# Minibinder variants against bacterial phosphoheptose isomerase

The target is bacterial phosphoheptose isomerase: MLTRTAFTTHAREFSSIVCAGTFSEKSTRELTHDQGIERLAHLLTDTRSRGGGLYIIGNGGSAAVASHAVTDFFNVGGLRAMTLHDSSTLTCFSNDYGYENAFSRRVERLLTANDVLIAISSSGQSKNIINACRSATTCAAKVITLSGFHNDNPLRQLGDINYWLDSDAYGMVEIGHLFLLHYLADLLGMDWSDENDG

The starting minibinder is: GPLEDLRDALEELADDPEFASVKADLKALIQIVEDGIAELEADGGSDDDGGSEYGEAAFFAMMNSPAFERVYDTIGDEMAEVINAFLASL

All structures and binding changes here are computed predictions, not measurements.

## Around target Ser122, Tyr170 and Glu100

Step 1 combines Phe60Tyr and Glu69Gln. Binder Phe60, in helix 3, rests against target Ser87. Binder Glu69, in helix 4, touches target Asn59 and Tyr170 and hydrogen-bonds to both the side chains and backbones of target Ser62 and Ser122. Honestly, this mutant looks like a step backward in the prediction, so the starting design remains the current lead. No reliable bound arrangement emerges. An amide may suit those hydrogen-bond donors less well than a carboxylate, though either change could be responsible.

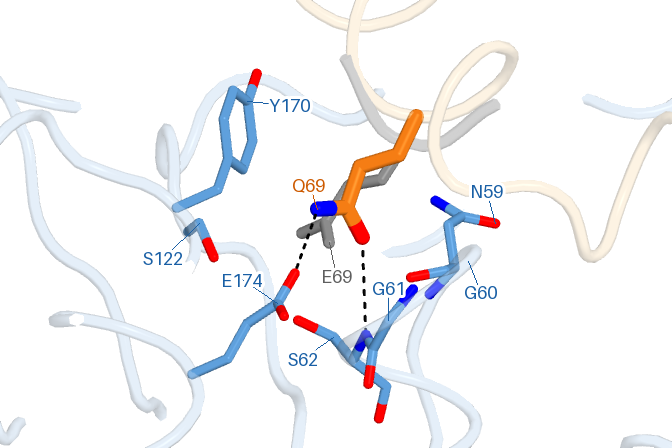
Glu69Gln, with the old side chain gray, the new one orange, and target residues including Ser62, Ser122 and Tyr170 blue. Throughout, dashed lines are the polar contacts of just the one model drawn; some don't hold up in repeat predictions, and the text doesn't count them.

Step 2 is Arg70Met, at a helix 4 residue that leans on target Tyr170. If the binder takes on this change, its predicted engagement is about the same, and the current lead keeps arginine. Methionine meets the same tyrosine, suggesting that this contact has little need of a positive charge.

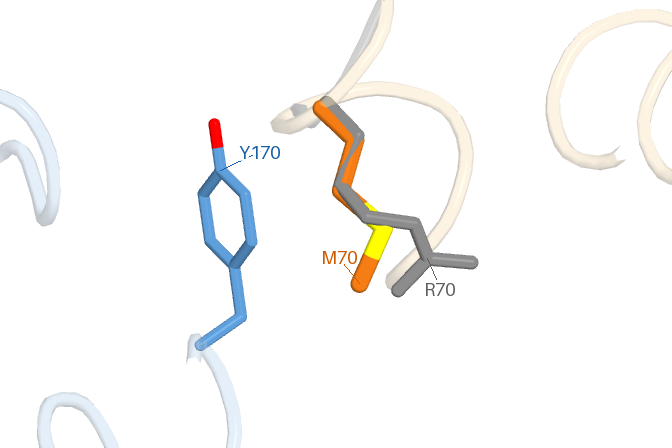
Arg70Met beside target Tyr170.

Step 3 is Ala80Asn in helix 5, where the alanine only grazes target Glu100. This variant has higher predicted affinity and becomes the current lead. Asparagine sits properly against target Glu100, so the likely benefit is a longer, polar side chain filling a gap beside a charged loop residue.

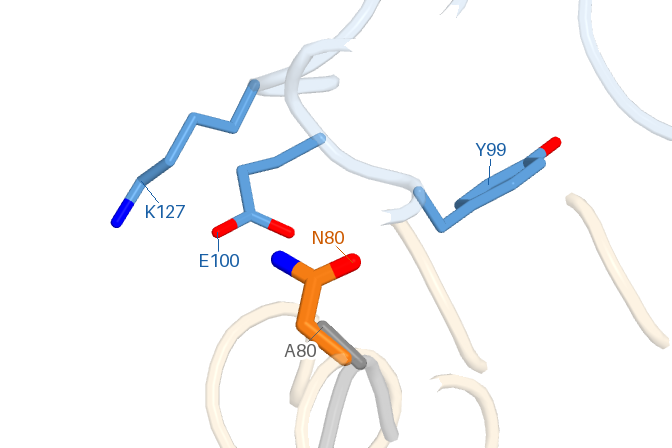
Ala80Asn with target Tyr99, Glu100 and Lys127.

Step 4 pairs Ser65Asp with Glu69Asp. Binder Ser65 lies in a loop, brushing target Gly60 and Gly61, while binder Glu69 bonds to target Ser62 and Ser122. The variant's affinity is estimated to be far lower than that of the current lead. Binder Asp69 still touches target Asn59, but loses the serine bonds and stays near the negative target Glu174. Binder Asp65 merely skims target Gly60. One methylene shorter than glutamate, Asp69 probably suffers the repulsion without reaching the compensating partners.

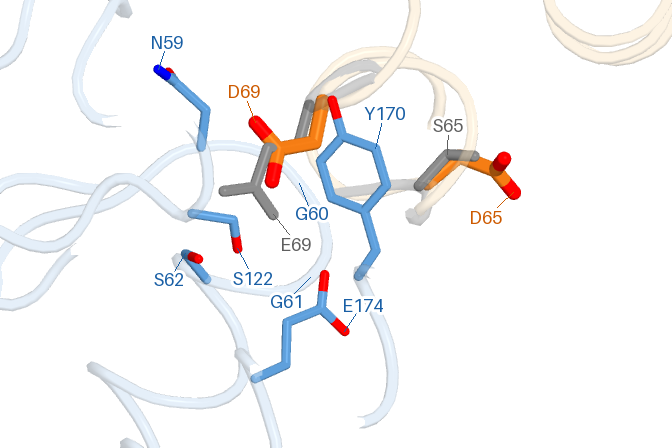
Glu69Asp and Ser65Asp near target Gly60, Ser62, Ser122 and Glu174.

Step 5 introduces Asp73Tyr and Asn80Tyr. Binder Asp73, in helix 4, hydrogen-bonds to target Ser123, Ser126 and Tyr170, and binder Asn80 contacts target Glu100. The variant's modelled engagement fades sharply. It cannot be placed on the target with confidence. A bulky ring at binder position 73 plausibly fits badly among hydroxyls that surround a small carboxylate, but the second tyrosine may contribute.

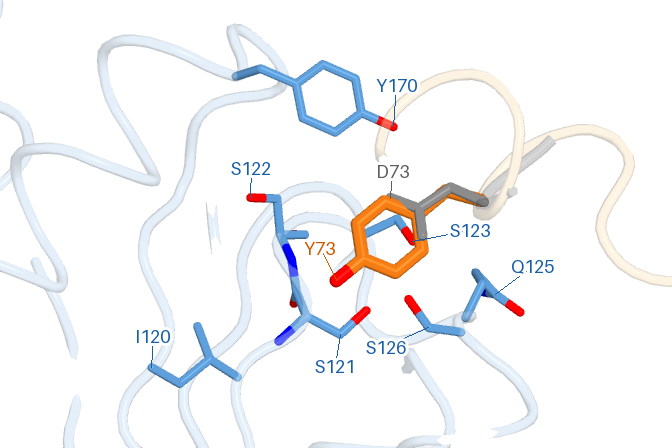
Asp73Tyr laid onto the earlier design's pose, with target Ser123, Ser126 and Tyr170.

## Binder helix 4 and its neighbors

Step 6 tries Asn64Tyr with Glu69Asn. Binder Asn64, in helix 3, has only glancing contact with target Gly60, Gly61 and Ala63, whereas binder Glu69 holds target Ser62 and Ser122. Frankly, the prediction makes this mutant look like a big setback. There is no trustworthy complex to inspect. Asparagine lacks both the reach and the charge of glutamate, which could explain the loss without telling us much about the tyrosine.

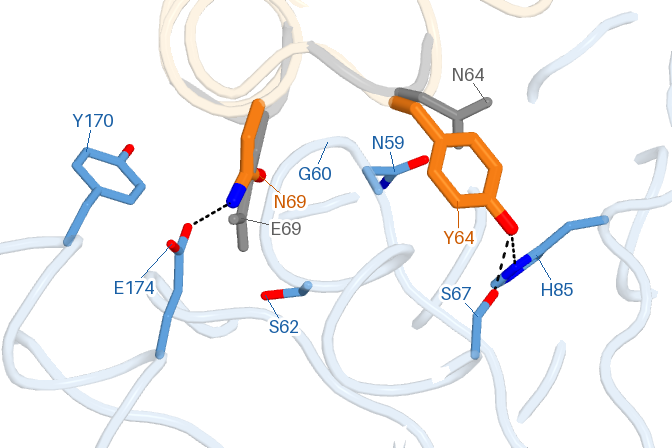
Glu69Asn and Asn64Tyr near target Asn59, Ser62, His85 and Tyr170.

Step 7 combines Phe68Val and Glu69Asp. Binder Phe68 lays its ring against target Asn59 and Tyr99, next to the serine bonds of binder Glu69. If the binder takes on both changes, its engagement is expected to be severely impaired. The bound geometry is uncertain, but shortening these neighbors probably removes aromatic packing and hydrogen bonds together. The valine's own cost cannot be separated out.

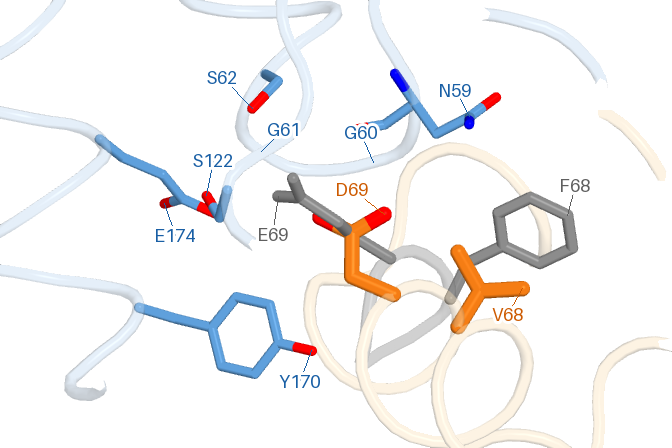
Glu69Asp and Phe68Val with target Asn59, Ser62, Ser122 and Tyr170.

Step 8 makes Tyr72Asn and Asn80Ser. Binder Tyr72 spans target Tyr99, Ser126 and Asn128, and binder Asn80 meets target Glu100. Against the current lead, this variant's predicted affinity is much lower. No dependable pose is found. My guess is that asparagine cannot cover the surface that the ring bridges between two target loops, while serine may give back the gain from step 3.

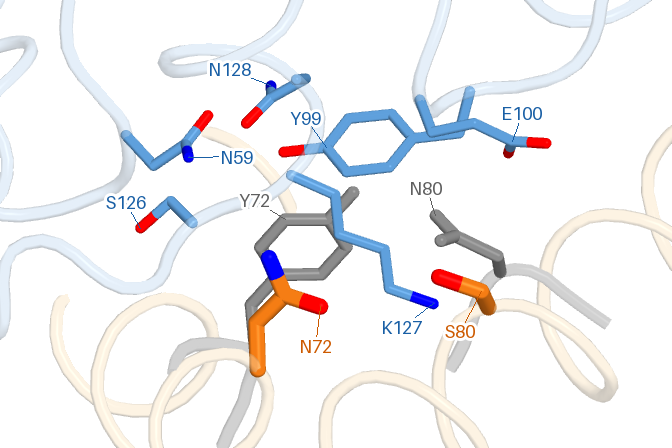
Tyr72Asn and Asn80Ser with target Tyr99, Glu100, Ser126 and Asn128.

Step 9 pairs Ser65Thr with Asp73Asn. Binder Ser65 lightly touches target Gly60 and Gly61, and binder Asp73 bonds to target Ser123, Ser126 and Tyr170. Affinity is estimated to be lower than that of the current lead. Threonine keeps the light contacts and asparagine keeps the hydrogen-bond partners, though it no longer packs against target Tyr170. Nearby, binder Phe68 leaves target Asn59, and binder Glu69 trades a bond to the backbone of target Ser122 for one to target Gly61. Neutral asparagine may make weaker hydrogen bonds than aspartate, although these shifts could also matter.

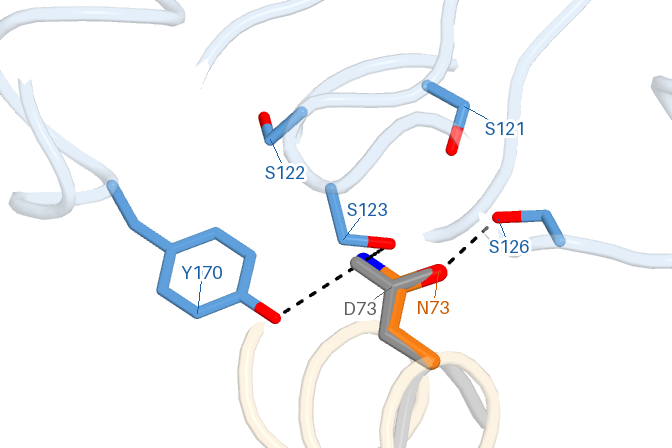
Asp73Asn among target Ser123, Ser126 and Tyr170.

## Around the target's Gly60 and Tyr99 loops

Step 10 brings Met63Ala and Asn80Glu. Binder Met63, in helix 3, lies against target Leu90 and Tyr99 and makes a backbone-to-backbone hydrogen bond with target Gly60. Binder Asn80 touches target Glu100. The variant's engagement likely fades, according to the prediction. Alanine keeps the backbone bond but loses the packing. Glutamate gains a salt bridge to target Lys127 while sitting against the like-charged target Glu100. Lost nonpolar contact, repulsion or both may outweigh that bridge.

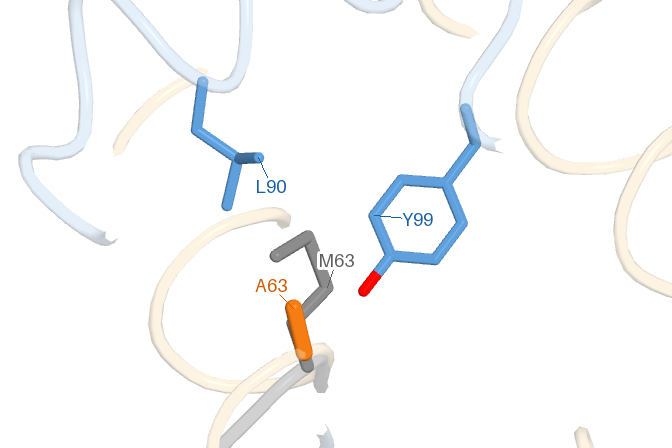
Met63Ala facing target Leu90 and Tyr99.

Step 11 combines Phe60Tyr and Met63Val, changing the ring on target Ser87 and the methionine on target Leu90 and Tyr99. Honestly, this mutant looks like an improvement in predicted binding, and it becomes the current lead, with Asn80 retained. Binder Tyr60 keeps its contact, adds a hydrogen bond to the backbone of target His85 and reaches target Leu90, as binder Phe59 now does too. Valine preserves the bond to target Gly60 and the contact with target Tyr99. The pair may work because the hydroxyl adds a bond while the rings cover the leucine that valine leaves. It also makes Glu69Gln the likelier culprit in step 1.

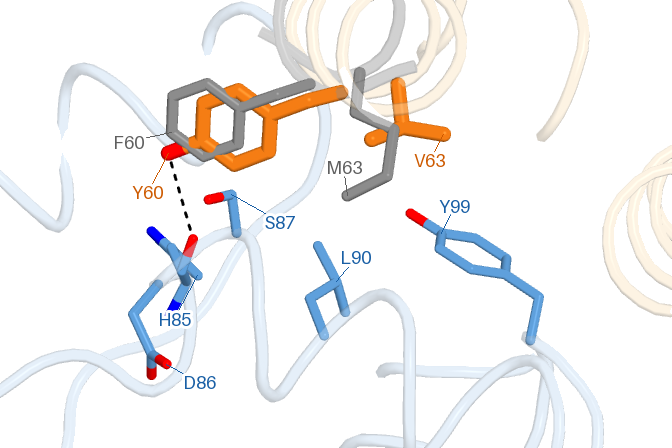
Met63Val and Phe60Tyr with target His85, Ser87, Leu90 and Tyr99.

Step 12 applies Glu69Asp and Asn80Glu, at the binder residues that hold target Ser62 and Ser122 and touch target Glu100, respectively. With these changes, the binder's engagement is predicted to be impaired. Binder Asp69 touches target Tyr170 and remains near target Glu174, but has no serine bonds. Binder Glu80 again bridges to target Lys127 beside target Glu100. The salt bridge apparently cannot make up for the missing hydrogen bonds and the nearby like charges.

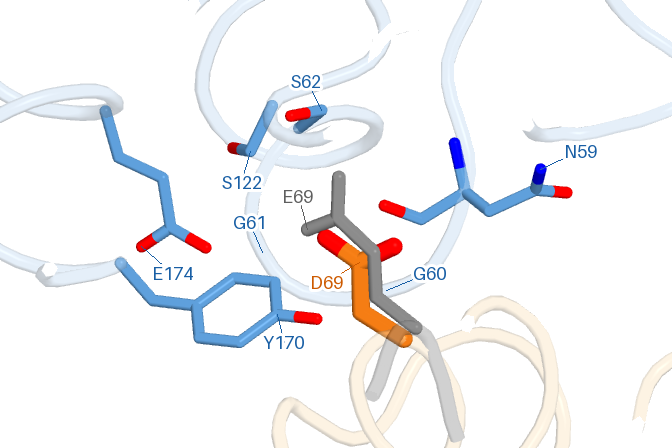
Glu69Asp with target Ser62, Ser122, Tyr170 and Glu174.

Step 13 is Val63Lys alone, replacing the valine that contacts target Tyr99 and bonds to target Gly60 through its backbone. This variant's computed affinity falls below the current lead's. Lysine keeps both interactions, reaches target Leu90 and bonds to the backbone of target Gly58. However, binder Tyr60 loses its hold on target His85 and Leu90. The long, charged side chain probably displaces its neighbor, and may be costly to shield from water.

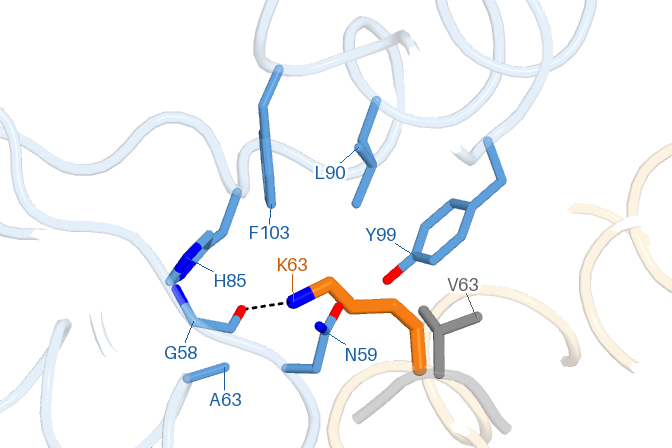
Val63Lys among target Gly58, His85, Leu90 and Tyr99.

## From target His85 to the Ser123 loop

Step 14 makes Phe59Met and Asn64Met in helix 3. Binder Phe59 covers target Leu90, Thr91 and Tyr99, while binder Asn64 hardly reaches target Gly60, Gly61 and Ala63. The variant's affinity is estimated to be higher, so both changes join the current lead. Binder Met59 retains target Thr91 and Tyr99, binder Met64 settles against target Ala63 and His85, and binder Asp73 picks up packing with target Tyr170. Filling the space at binder position 64 is a plausible explanation, but neither methionine is tested alone.

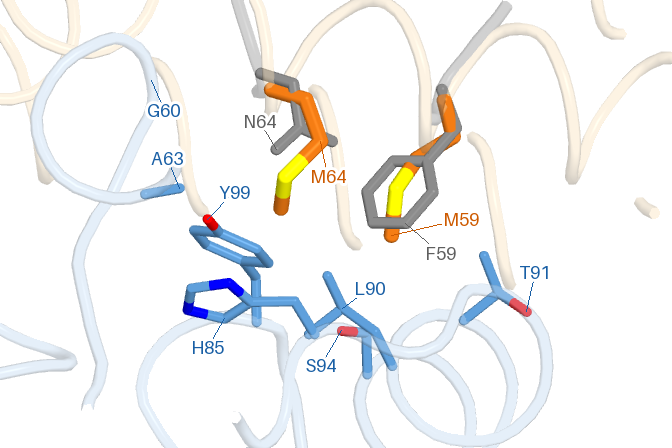
Phe59Met and Asn64Met with target Ala63, His85, Thr91 and Tyr99.

Step 15 pairs Val63Arg with Met64His. The valine rests on target Tyr99, and the methionine on target Ala63 and His85. The variant's predicted engagement drops steeply. Arginine hydrogen-bonds to target Asn59, Tyr99 and the Gly58 backbone, and the backbone of binder Ala88 gains a bond to target Asn95. Yet histidine makes only faint contact, binder Tyr60 again loses target His85 and Leu90, and binder Asp73 stops packing against target Tyr170. The added polar bonds seem a poor trade for that fit.

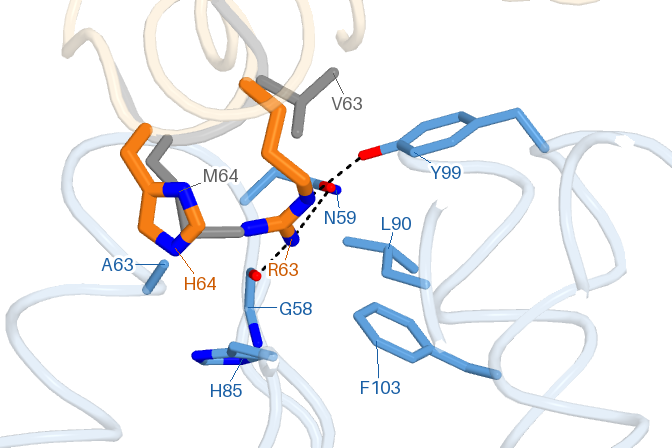
Val63Arg and Met64His near target Gly58, Asn59, His85 and Tyr99.

Step 16 is Asp73Leu, replacing the carboxylate bonded to target Ser123, Ser126 and Tyr170. Honestly, this mutant looks like a major step backward in predicted binding. It yields no convincing bound structure. Leucine is branched like aspartate, but its side chain cannot hydrogen-bond, so this single change argues that the site needs polar partners for its hydroxyls.

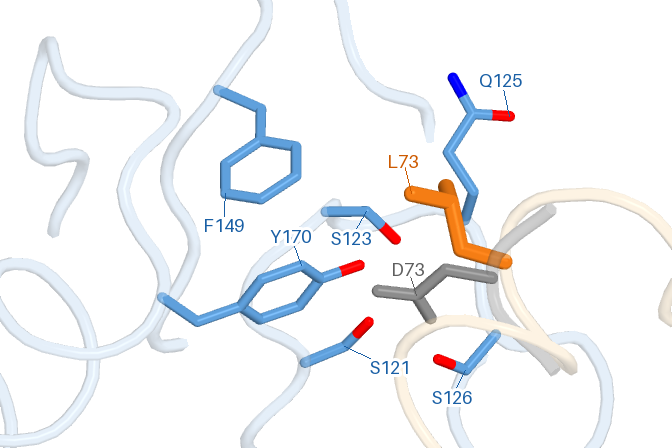
Asp73Leu beside target Ser123, Ser126 and Tyr170.

## The whole interface

The best-ranked design comes from step 14 and carries Phe59Met, Phe60Tyr, Met63Val, Asn64Met and Ala80Asn. Its interface is confidently modelled, and its predicted binding is far better than the starting design's.

Its sequence is: GPLEDLRDALEELADDPEFASVKADLKALIQIVEDGIAELEADGGSDDDGGSEYGEAAMYAMVMSPAFERVYDTIGDEMNEVINAFLASL

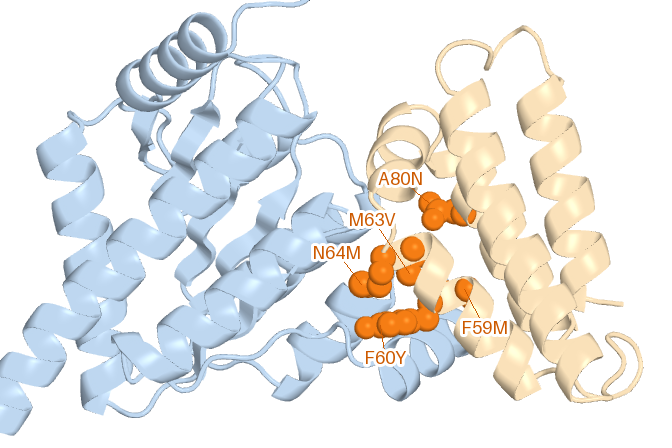
The final complex, with the target pale blue, the binder pale orange, and side chains that differ from the start as orange spheres.

The predictions favor two carboxylates on binder helix 4: Glu69, long enough to reach target Ser62 and Ser122, and Asp73, among target Ser123, Ser126 and Tyr170. Every variant that alters either ranks lower, although Glu69 is never changed alone. Binder Phe68 and Tyr72 seem best left aromatic against target Tyr99, again on evidence from paired changes, while binder position 70 tolerates methionine.

On binder helix 3, they favor uncharged side chains that fit together: methionines at 59 and 64, a compact valine at 63, and a tyrosine at 60 that bonds to the backbone of target His85. On helix 5, they prefer asparagine to alanine at 80, beside target Glu100.

They argue against shortening or neutralizing binder Glu69, replacing binder Asp73 with an amide or a hydrophobic group, and putting a long, positive side chain at binder position 63. An extra hydrogen bond or salt bridge is unlikely to raise predicted affinity when it comes at the expense of these contacts.